# Designing a nanobody against a YybH family protein

The target is a YybH family protein from Saccharopolyspora erythraea: MAQQADDTAQVRELVESWARAVRDRDLDGILAHHSPDLVFYDVPEPGRFRGLDAYRRSWGEEFFPWFGDSGLFELDELEVTAGPETAFCHCVVRCAGSGPDADPAEQLDVRLTMGLARRGGQWSVVHEHHSVAAD

The starting nanobody, numbered sequentially along its chain, is: QVQLVESGGRLVQTGGSLRLSCAASGDTSGIFKMGWFRQAPGKEREFVAAINLLVPMRYYADSVAGRFTISRDNAKNTVALQMNSLKPEDTAIYYCAAVKATPDGESEIYWGQGTQVTVSS

Here is the predicted structure of the unmutated complex.
Amino acid sequence: MAQQADDTAQVRELVESWARAVRDRDLDGILAHHSPDLVFYDVPEPGRFRGLDAYRRSWGEEFFPWFGDSGLFELDELEVTAGPETAFCHCVVRCAGSGPDADPAEQLDVRLTMGLARRGGQWSVVHEHHSVAAD
Amino acid sequence: QVQLVESGGRLVQTGGSLRLSCAASGDTSGIFKMGWFRQAPGKEREFVAAINLLVPMRYYADSVAGRFTISRDNAKNTVALQMNSLKPEDTAIYYCAAVKATPDGESEIYWGQGTQVTVSS
Repeated sequence: MAQQADDTAQVRELVESWARAVRDRDLDGILAHHSPDLVFYDVPEPGRFRGLDAYRRSWGEEFFPWFGDSGLFELDELEVTAGPETAFCHCVVRCAGSGPDADPAEQLDVRLTMGLARRGGQWSVVHEHHSVAAD
Repeated sequence: QVQLVESGGRLVQTGGSLRLSCAASGDTSGIFKMGWFRQAPGKEREFVAAINLLVPMRYYADSVAGRFTISRDNAKNTVALQMNSLKPEDTAIYYCAAVKATPDGESEIYWGQGTQVTVSS
């Protein structure tokens, strides 16, 4: 009971810190607590991606040019389930780019799921799935 | 392979407007992004605008932001570039590009033949 609540709180803070890093355009903060063995699915490009180099590129080369200096990136309804060695979470991420051409109708509601594992006593994201609803 | 056909390039006056169109044909499965580059005489080809075909994300070069709008036409794998407030500096050959995901996990870029846009003083 107390340990599970503590693990849940740790994972929640990890995910909230990740979202703050995105809003701050902080690539090192975004990659923090992500495993070198990360497998992720992303929204702008089809495929199954692996590792931190690909993850950094997806943010720096694809997302940030669209996101701009003051885009929207907010977690809604974050739910965390944590056991002693593994955890998962899911939420909706409201995303919008910034800039003179920004259109409020271009807001994305991204479904996010993360899988986490305890590595060396620390939580690490090992899987990350971003998707949007089909039209 | 993928074939890209641009249309709409012509001579226009400074301050005028022009709409370019690009259609992709052939083996178009896996195309997820399309866009426009341009090349003026004696210069390197430069990015103009792109649109993701899977999500409503659009990208513009700083030099055209606020003046150009990229959009998806009714037909799939077809994009348009609306160019407003044209300047002589916009004079170039405009090339359509498409990015296709391949089965081996790499992306390929396909190019059109280009369409000439000339903006007179």

All structures and binding outcomes here are computed predictions, and none has been measured.

## Candidate 1: V55→K and Y59→I

With V55→K and Y59→I, the binder is predicted to bind far less avidly than the starting design, which remains the current lead. In the lead's CDR2, V55 rests against target V43 and L108, while Y59 lies on target P65 and W66 and hydrogen-bonds to the E62 backbone. The variant has no reliable pose. A charge in a nonpolar patch or the lost aromatic ring could be responsible.

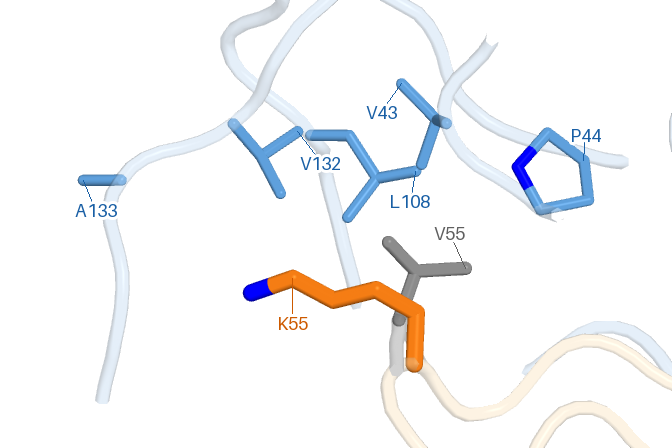
V55→K near target V43, L108 and V132, with the old side chain gray, the new one orange and target residues blue. These views use one predicted model apiece and draw its polar contacts as dashes; only those that persist from model to model count as bonds in the text.

## Candidate 2: F32→L and M57→F

For predicted binding, F32→L with M57→F is harmful. In the current lead, CDR1 residue F32 covers target E45 and P46, and CDR2 residue M57 meets target P44 and W66. The variant cannot be placed with confidence, but both replacements stay hydrophobic, which suggests that shape matters too.

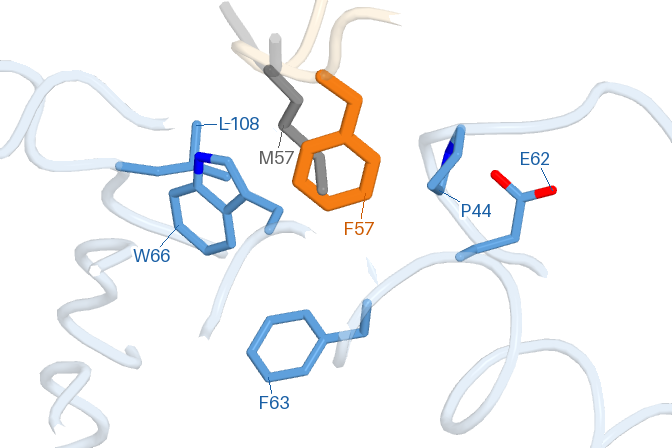
M57→F beside target P44, F63, W66 and L108.

## Candidate 3: R58→K

The R58→K variant's computed affinity probably stays level with the current lead, and the replacement is not kept. In CDR2, R58 forms a salt bridge with target E106, whereas lysine only grazes target D101. That particular bridge therefore seems to contribute little.

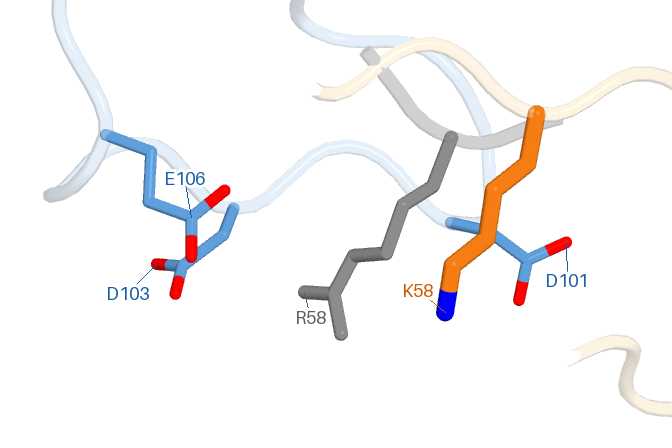
R58→K near target D101, D103 and E106.

## Candidate 4: F32→L and Y59→F

The modelled complex with F32→L and Y59→F holds together far less tightly than that of the current lead. Leucine removes the ring lying on target E45 and P46, and phenylalanine lacks the hydroxyl that can hydrogen-bond to the target's E62 backbone. No dependable pose emerges, and either loss could matter.

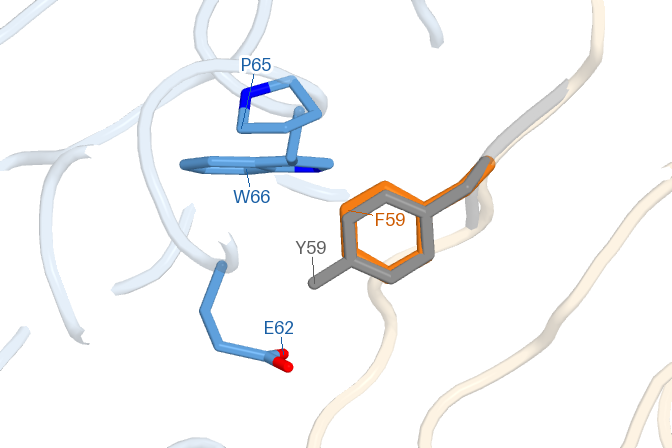
Y59→F laid onto the earlier design's pose, beside target E62, P65 and W66.

## Candidate 5: F32→E

Following F32→E, the binder is expected to bind much more weakly than the current lead. This single replacement shows that binder position 32 is sensitive. The new geometry is uncertain, but glutamate plausibly gives up ring packing on target P46 while bringing a like charge toward target E45.

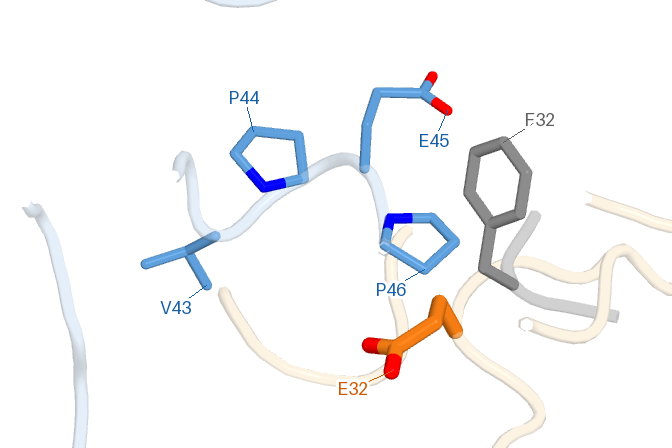
F32→E beside target P44, E45 and P46.

## Candidate 6: P56→G and R58→I

Predicted binding with P56→G and R58→I worsens. In the current lead's CDR2, P56 leans on target E106 and L108, and R58 pairs with that same glutamate. The variant's placement is unresolved. Glycine may loosen the loop, while isoleucine removes a positive charge facing an acidic surface.

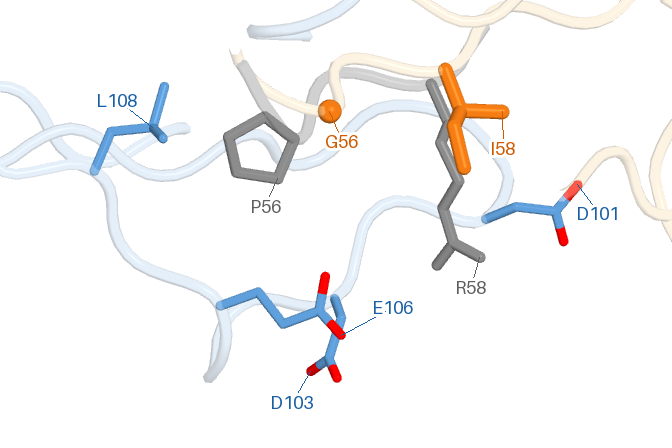
P56→G and R58→I near target D101, E106 and L108.

## Candidate 7: K33→W and M57→E

With K33→W and M57→E, the modelled binder may well bind far less avidly than the current lead. Tryptophan cannot reproduce the salt bridge from CDR1 residue K33 to target E62, and glutamate puts a charge where methionine meets target P44 and W66. Either could be costly, though there is no trustworthy pose to inspect.

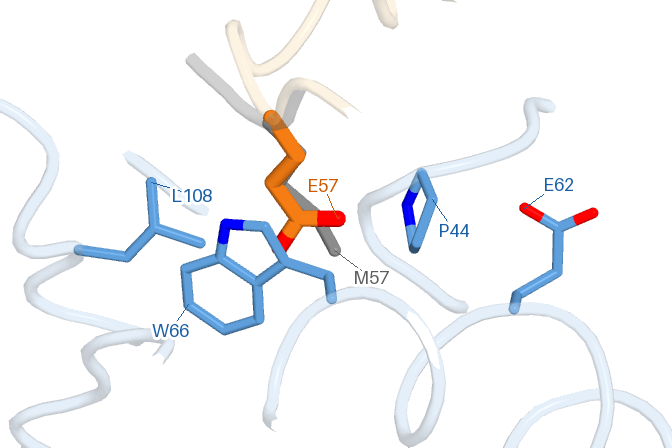
M57→E laid onto the earlier design's pose, near target P44, E62 and W66.

## Candidate 8: F32→W and K33→E

For predicted binding, F32→W with K33→E is inconsequential, so the current lead stands. Binder W32 keeps target E45 and P46 and also reaches P44. Binder E33 finds no steady partner, and Y59 loses its hydrogen bond to the target's E62 backbone. The larger ring may offset these losses, or the lost polar contacts may be worth little.

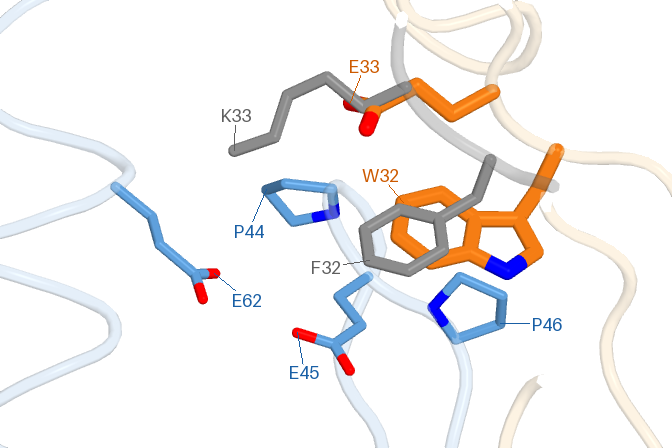
F32→W and K33→E with target P44, E45, P46 and E62.

## Candidate 9: F32→H and Y59→M

With F32→H and Y59→M, computed affinity probably sinks below that of the current lead. Histidine offers target P46 a smaller, more polar ring, and methionine offers target P65 and W66 no ring at all. Poorer packing is a reasonable inference, although the binding arrangement is unclear.

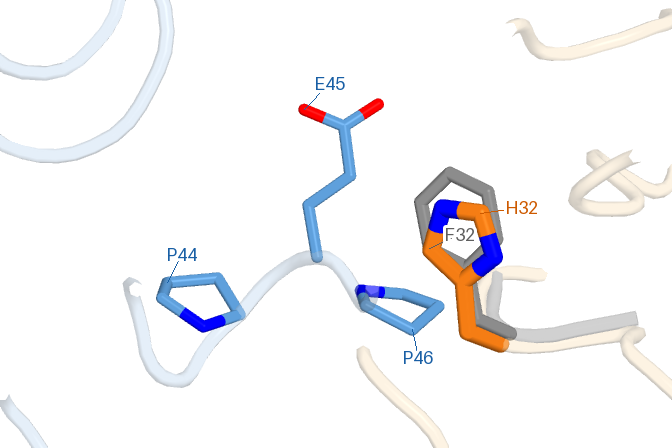
F32→H beside target P44, E45 and P46.

## Candidate 10: L54→V and Y59→H

The modelled complex with L54→V and Y59→H is about as tight as that of the current lead, and neither replacement is kept. In CDR2, L54 sits on target P46, whereas valine only brushes target V43. Binder H59 rests on target E62 and P65, without tyrosine's hydrogen bond or W66 contact. The thinner contacts do not explain the level result.

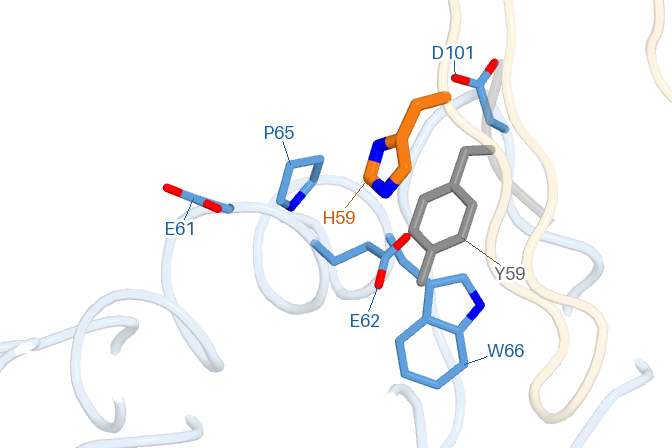
Y59→H near target E62, P65 and W66.

## Candidate 11: K33→R and Y59→W

Following K33→R and Y59→W, the binder is predicted to bind more strongly and becomes the current lead. Binder R33 retains the salt bridge to target E62, while W59 keeps the hydrogen bond to that residue's backbone and the packing on target P65 and W66. Binder M57 loses contact with target P44 in this model. The broader indole or arginine's guanidinium group may engage the same partners better, but their effects cannot be separated.

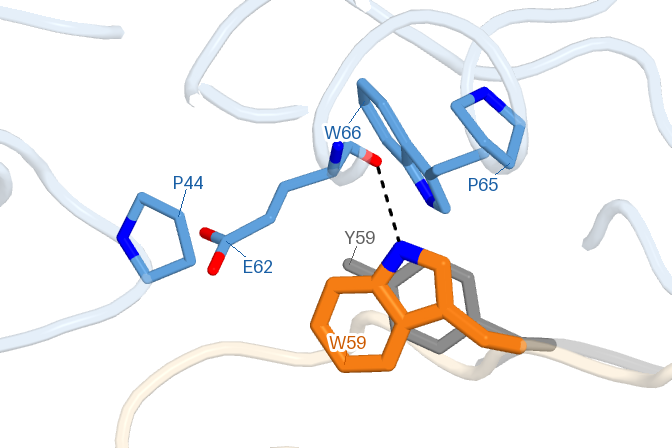
Y59→W among target P44, E62, P65 and W66.

## Candidate 12: P56→K and A101→R

Computed binding with P56→K and A101→R worsens relative to the current lead. Binder K56 keeps target E106 but loses L108. In CDR3, R101 preserves alanine's contact with target P46 and adds a hydrogen bond to its backbone, a salt bridge to target E45 and packing on target F49. Binder S107 also gains a hydrogen bond to target E45. These gains do not explain the decline, which might reflect the loss of proline's rigidity.

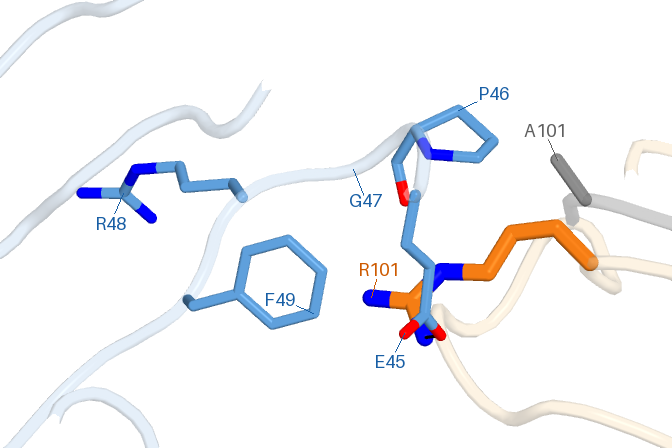
A101→R near target E45, P46 and F49.

## Candidate 13: N52→S, R58→K and G105→E

With N52→S, R58→K and G105→E, the modelled binder may well bind more avidly, and all three enter the current lead. In CDR3, G105 only skims target G47, R48 and F49, whereas E105 forms a salt bridge with R48. Binder K58 pairs with target D101 in place of E106.

In CDR2, S52 gives up asparagine's packing on target P44 and its hydrogen bond to that backbone, which binder R33 now supplies. Binder L54 and A101 leave target P46. Better charge pairing is a plausible cause, although R58→K alone made no predicted difference earlier.

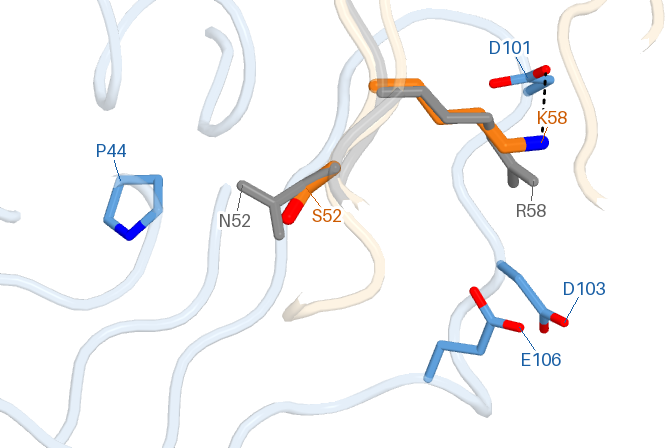
R58→K and N52→S with target P44, D101 and E106.

## Candidate 14: S52→D

For predicted binding, S52→D is harmful. Aspartate packs against target P44, which serine hardly reaches. The binder also gains a hydrogen bond from its P56 backbone to target W66, and contact between M57 and target F63. The contacts alone do not account for the loss, but partly burying a carboxylate may be expensive.

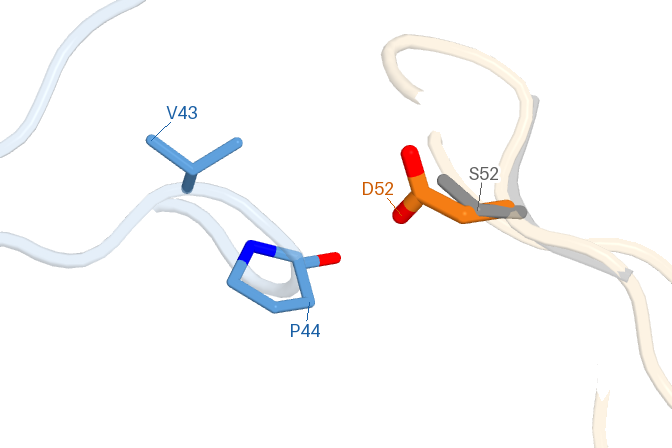
S52→D beside target V43 and P44.

## Candidate 15: V55→F and P56→K

With V55→F and P56→K, computed affinity probably sinks far below that of the current lead. There, V55 nestles among target V43, L108 and V132, with P56 against target E106 and L108. No convincing pose is found for the variant. Phenylalanine may overfill the site, and lysine may relax the loop.

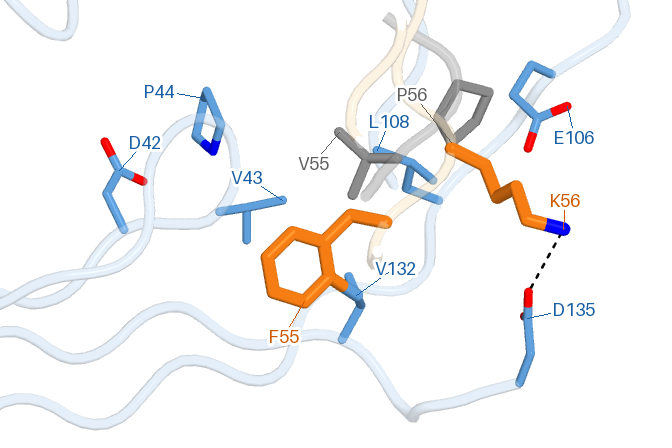
V55→F and P56→K near target V43, E106, L108 and V132.

## Candidate 16: M57→F and K58→Y

The modelled complex with M57→F and K58→Y is less tight than that of the current lead. Binder F57 adds target F63 and L108 to methionine's partners. Binder Y58 trades the salt bridge with target D101 for packing on W66, D101 and A102, plus hydrogen bonds to the D101 and A102 backbone. Meanwhile, binder W59 loses target P44. The extra bulk may disturb contacts more useful than those it creates.

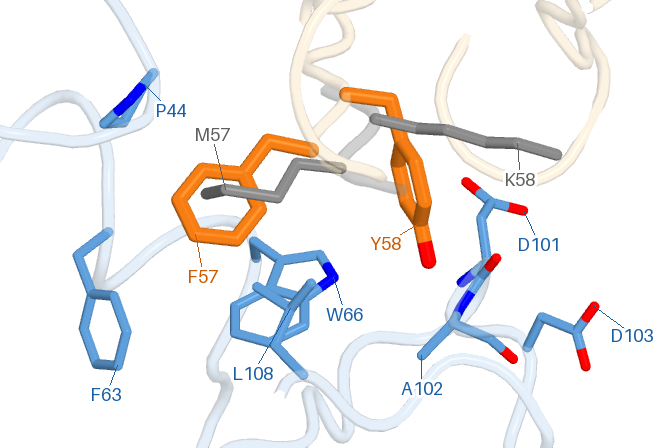
M57→F and K58→Y with target F63, W66, D101, A102 and L108.

## Candidate 17: V55→P

Following V55→P, the binder is expected to bind more strongly and becomes the current lead. Proline keeps valine's contacts with target V43, L108 and V132 and adds P44. Binder S52 settles onto target P44, and L54 onto target V132 and A134. In exchange, binder P56 leaves target E106 and L108, and R33 loses its hydrogen bond to target P44. Proline's compact ring may hold CDR2 in a better-fitting shape.

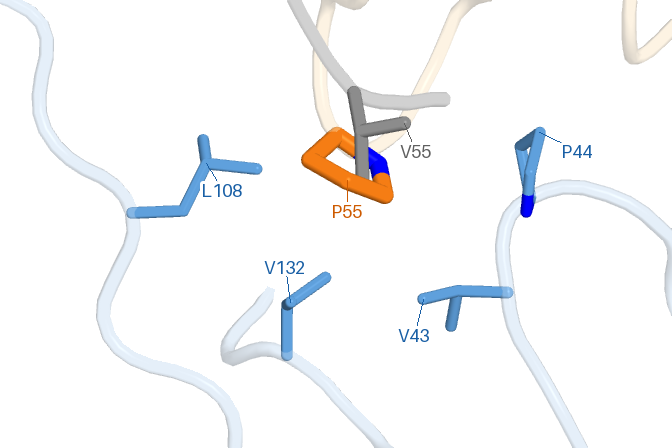
V55→P among target V43, P44, L108 and V132.

## Candidate 18: S52→I and W59→H

Predicted binding with S52→I and W59→H worsens sharply, and the variant cannot be positioned reliably. Isoleucine may crowd target P44, where serine fits, while histidine offers less surface than tryptophan to target P44, E62, P65 and W66. Histidine was tolerated here in candidate 10, though in a different background, so neither replacement can take the blame alone.

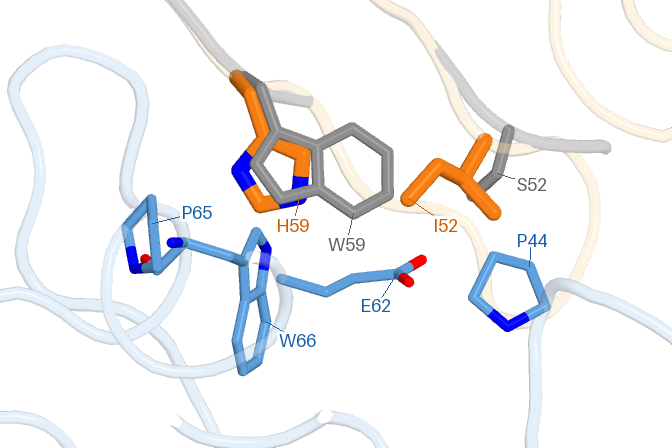
W59→H and S52→I laid onto the earlier design's pose, near target P44, E62, P65 and W66.

## The final design

The best design is candidate 17, carrying K33→R, N52→S, V55→P, R58→K, Y59→W and G105→E. It is predicted to bind far better than the starting nanobody, and its interface is modelled with moderate confidence.

Its sequence is: QVQLVESGGRLVQTGGSLRLSCAASGDTSGIFRMGWFRQAPGKEREFVAAISLLPPMKWYADSVAGRFTISRDNAKNTVALQMNSLKPEDTAIYYCAAVKATPDEESEIYWGQGTQVTVSS

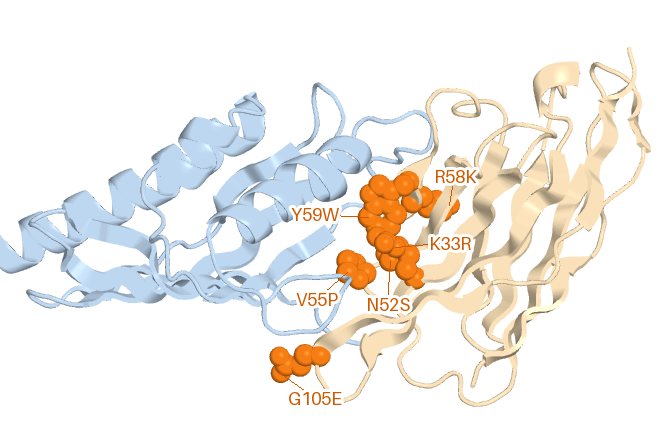
The final complex, with the target pale blue, the binder pale orange and side chains that differ from the start as orange spheres.

## What this target wants from a binder

The predictions favor an interface carried by CDR1 and CDR2. Binder position 32 suits a large aromatic ring over target E45 and P46. Position 59 suits a ring that can also donate a hydrogen bond, such as tryptophan, against target E62, P65 and W66. Position 55 prefers a compact nonpolar residue, especially proline, supported by a small serine at 52 and a flexible methionine at 57.

Around this core, the favored design matches charges: binder R33 with target E62 and, when first introduced together, binder K58 with target D101 and binder E105 with target R48. Only the R33 bridge is evident in the final model.

The predictions disfavor acidic residues at binder positions 32 and 52. Less certainly, because the replacements come in pairs, they disfavor charge or extra bulk at 55 and 57 and the loss of P56. Added contacts alone do not ensure better predicted binding.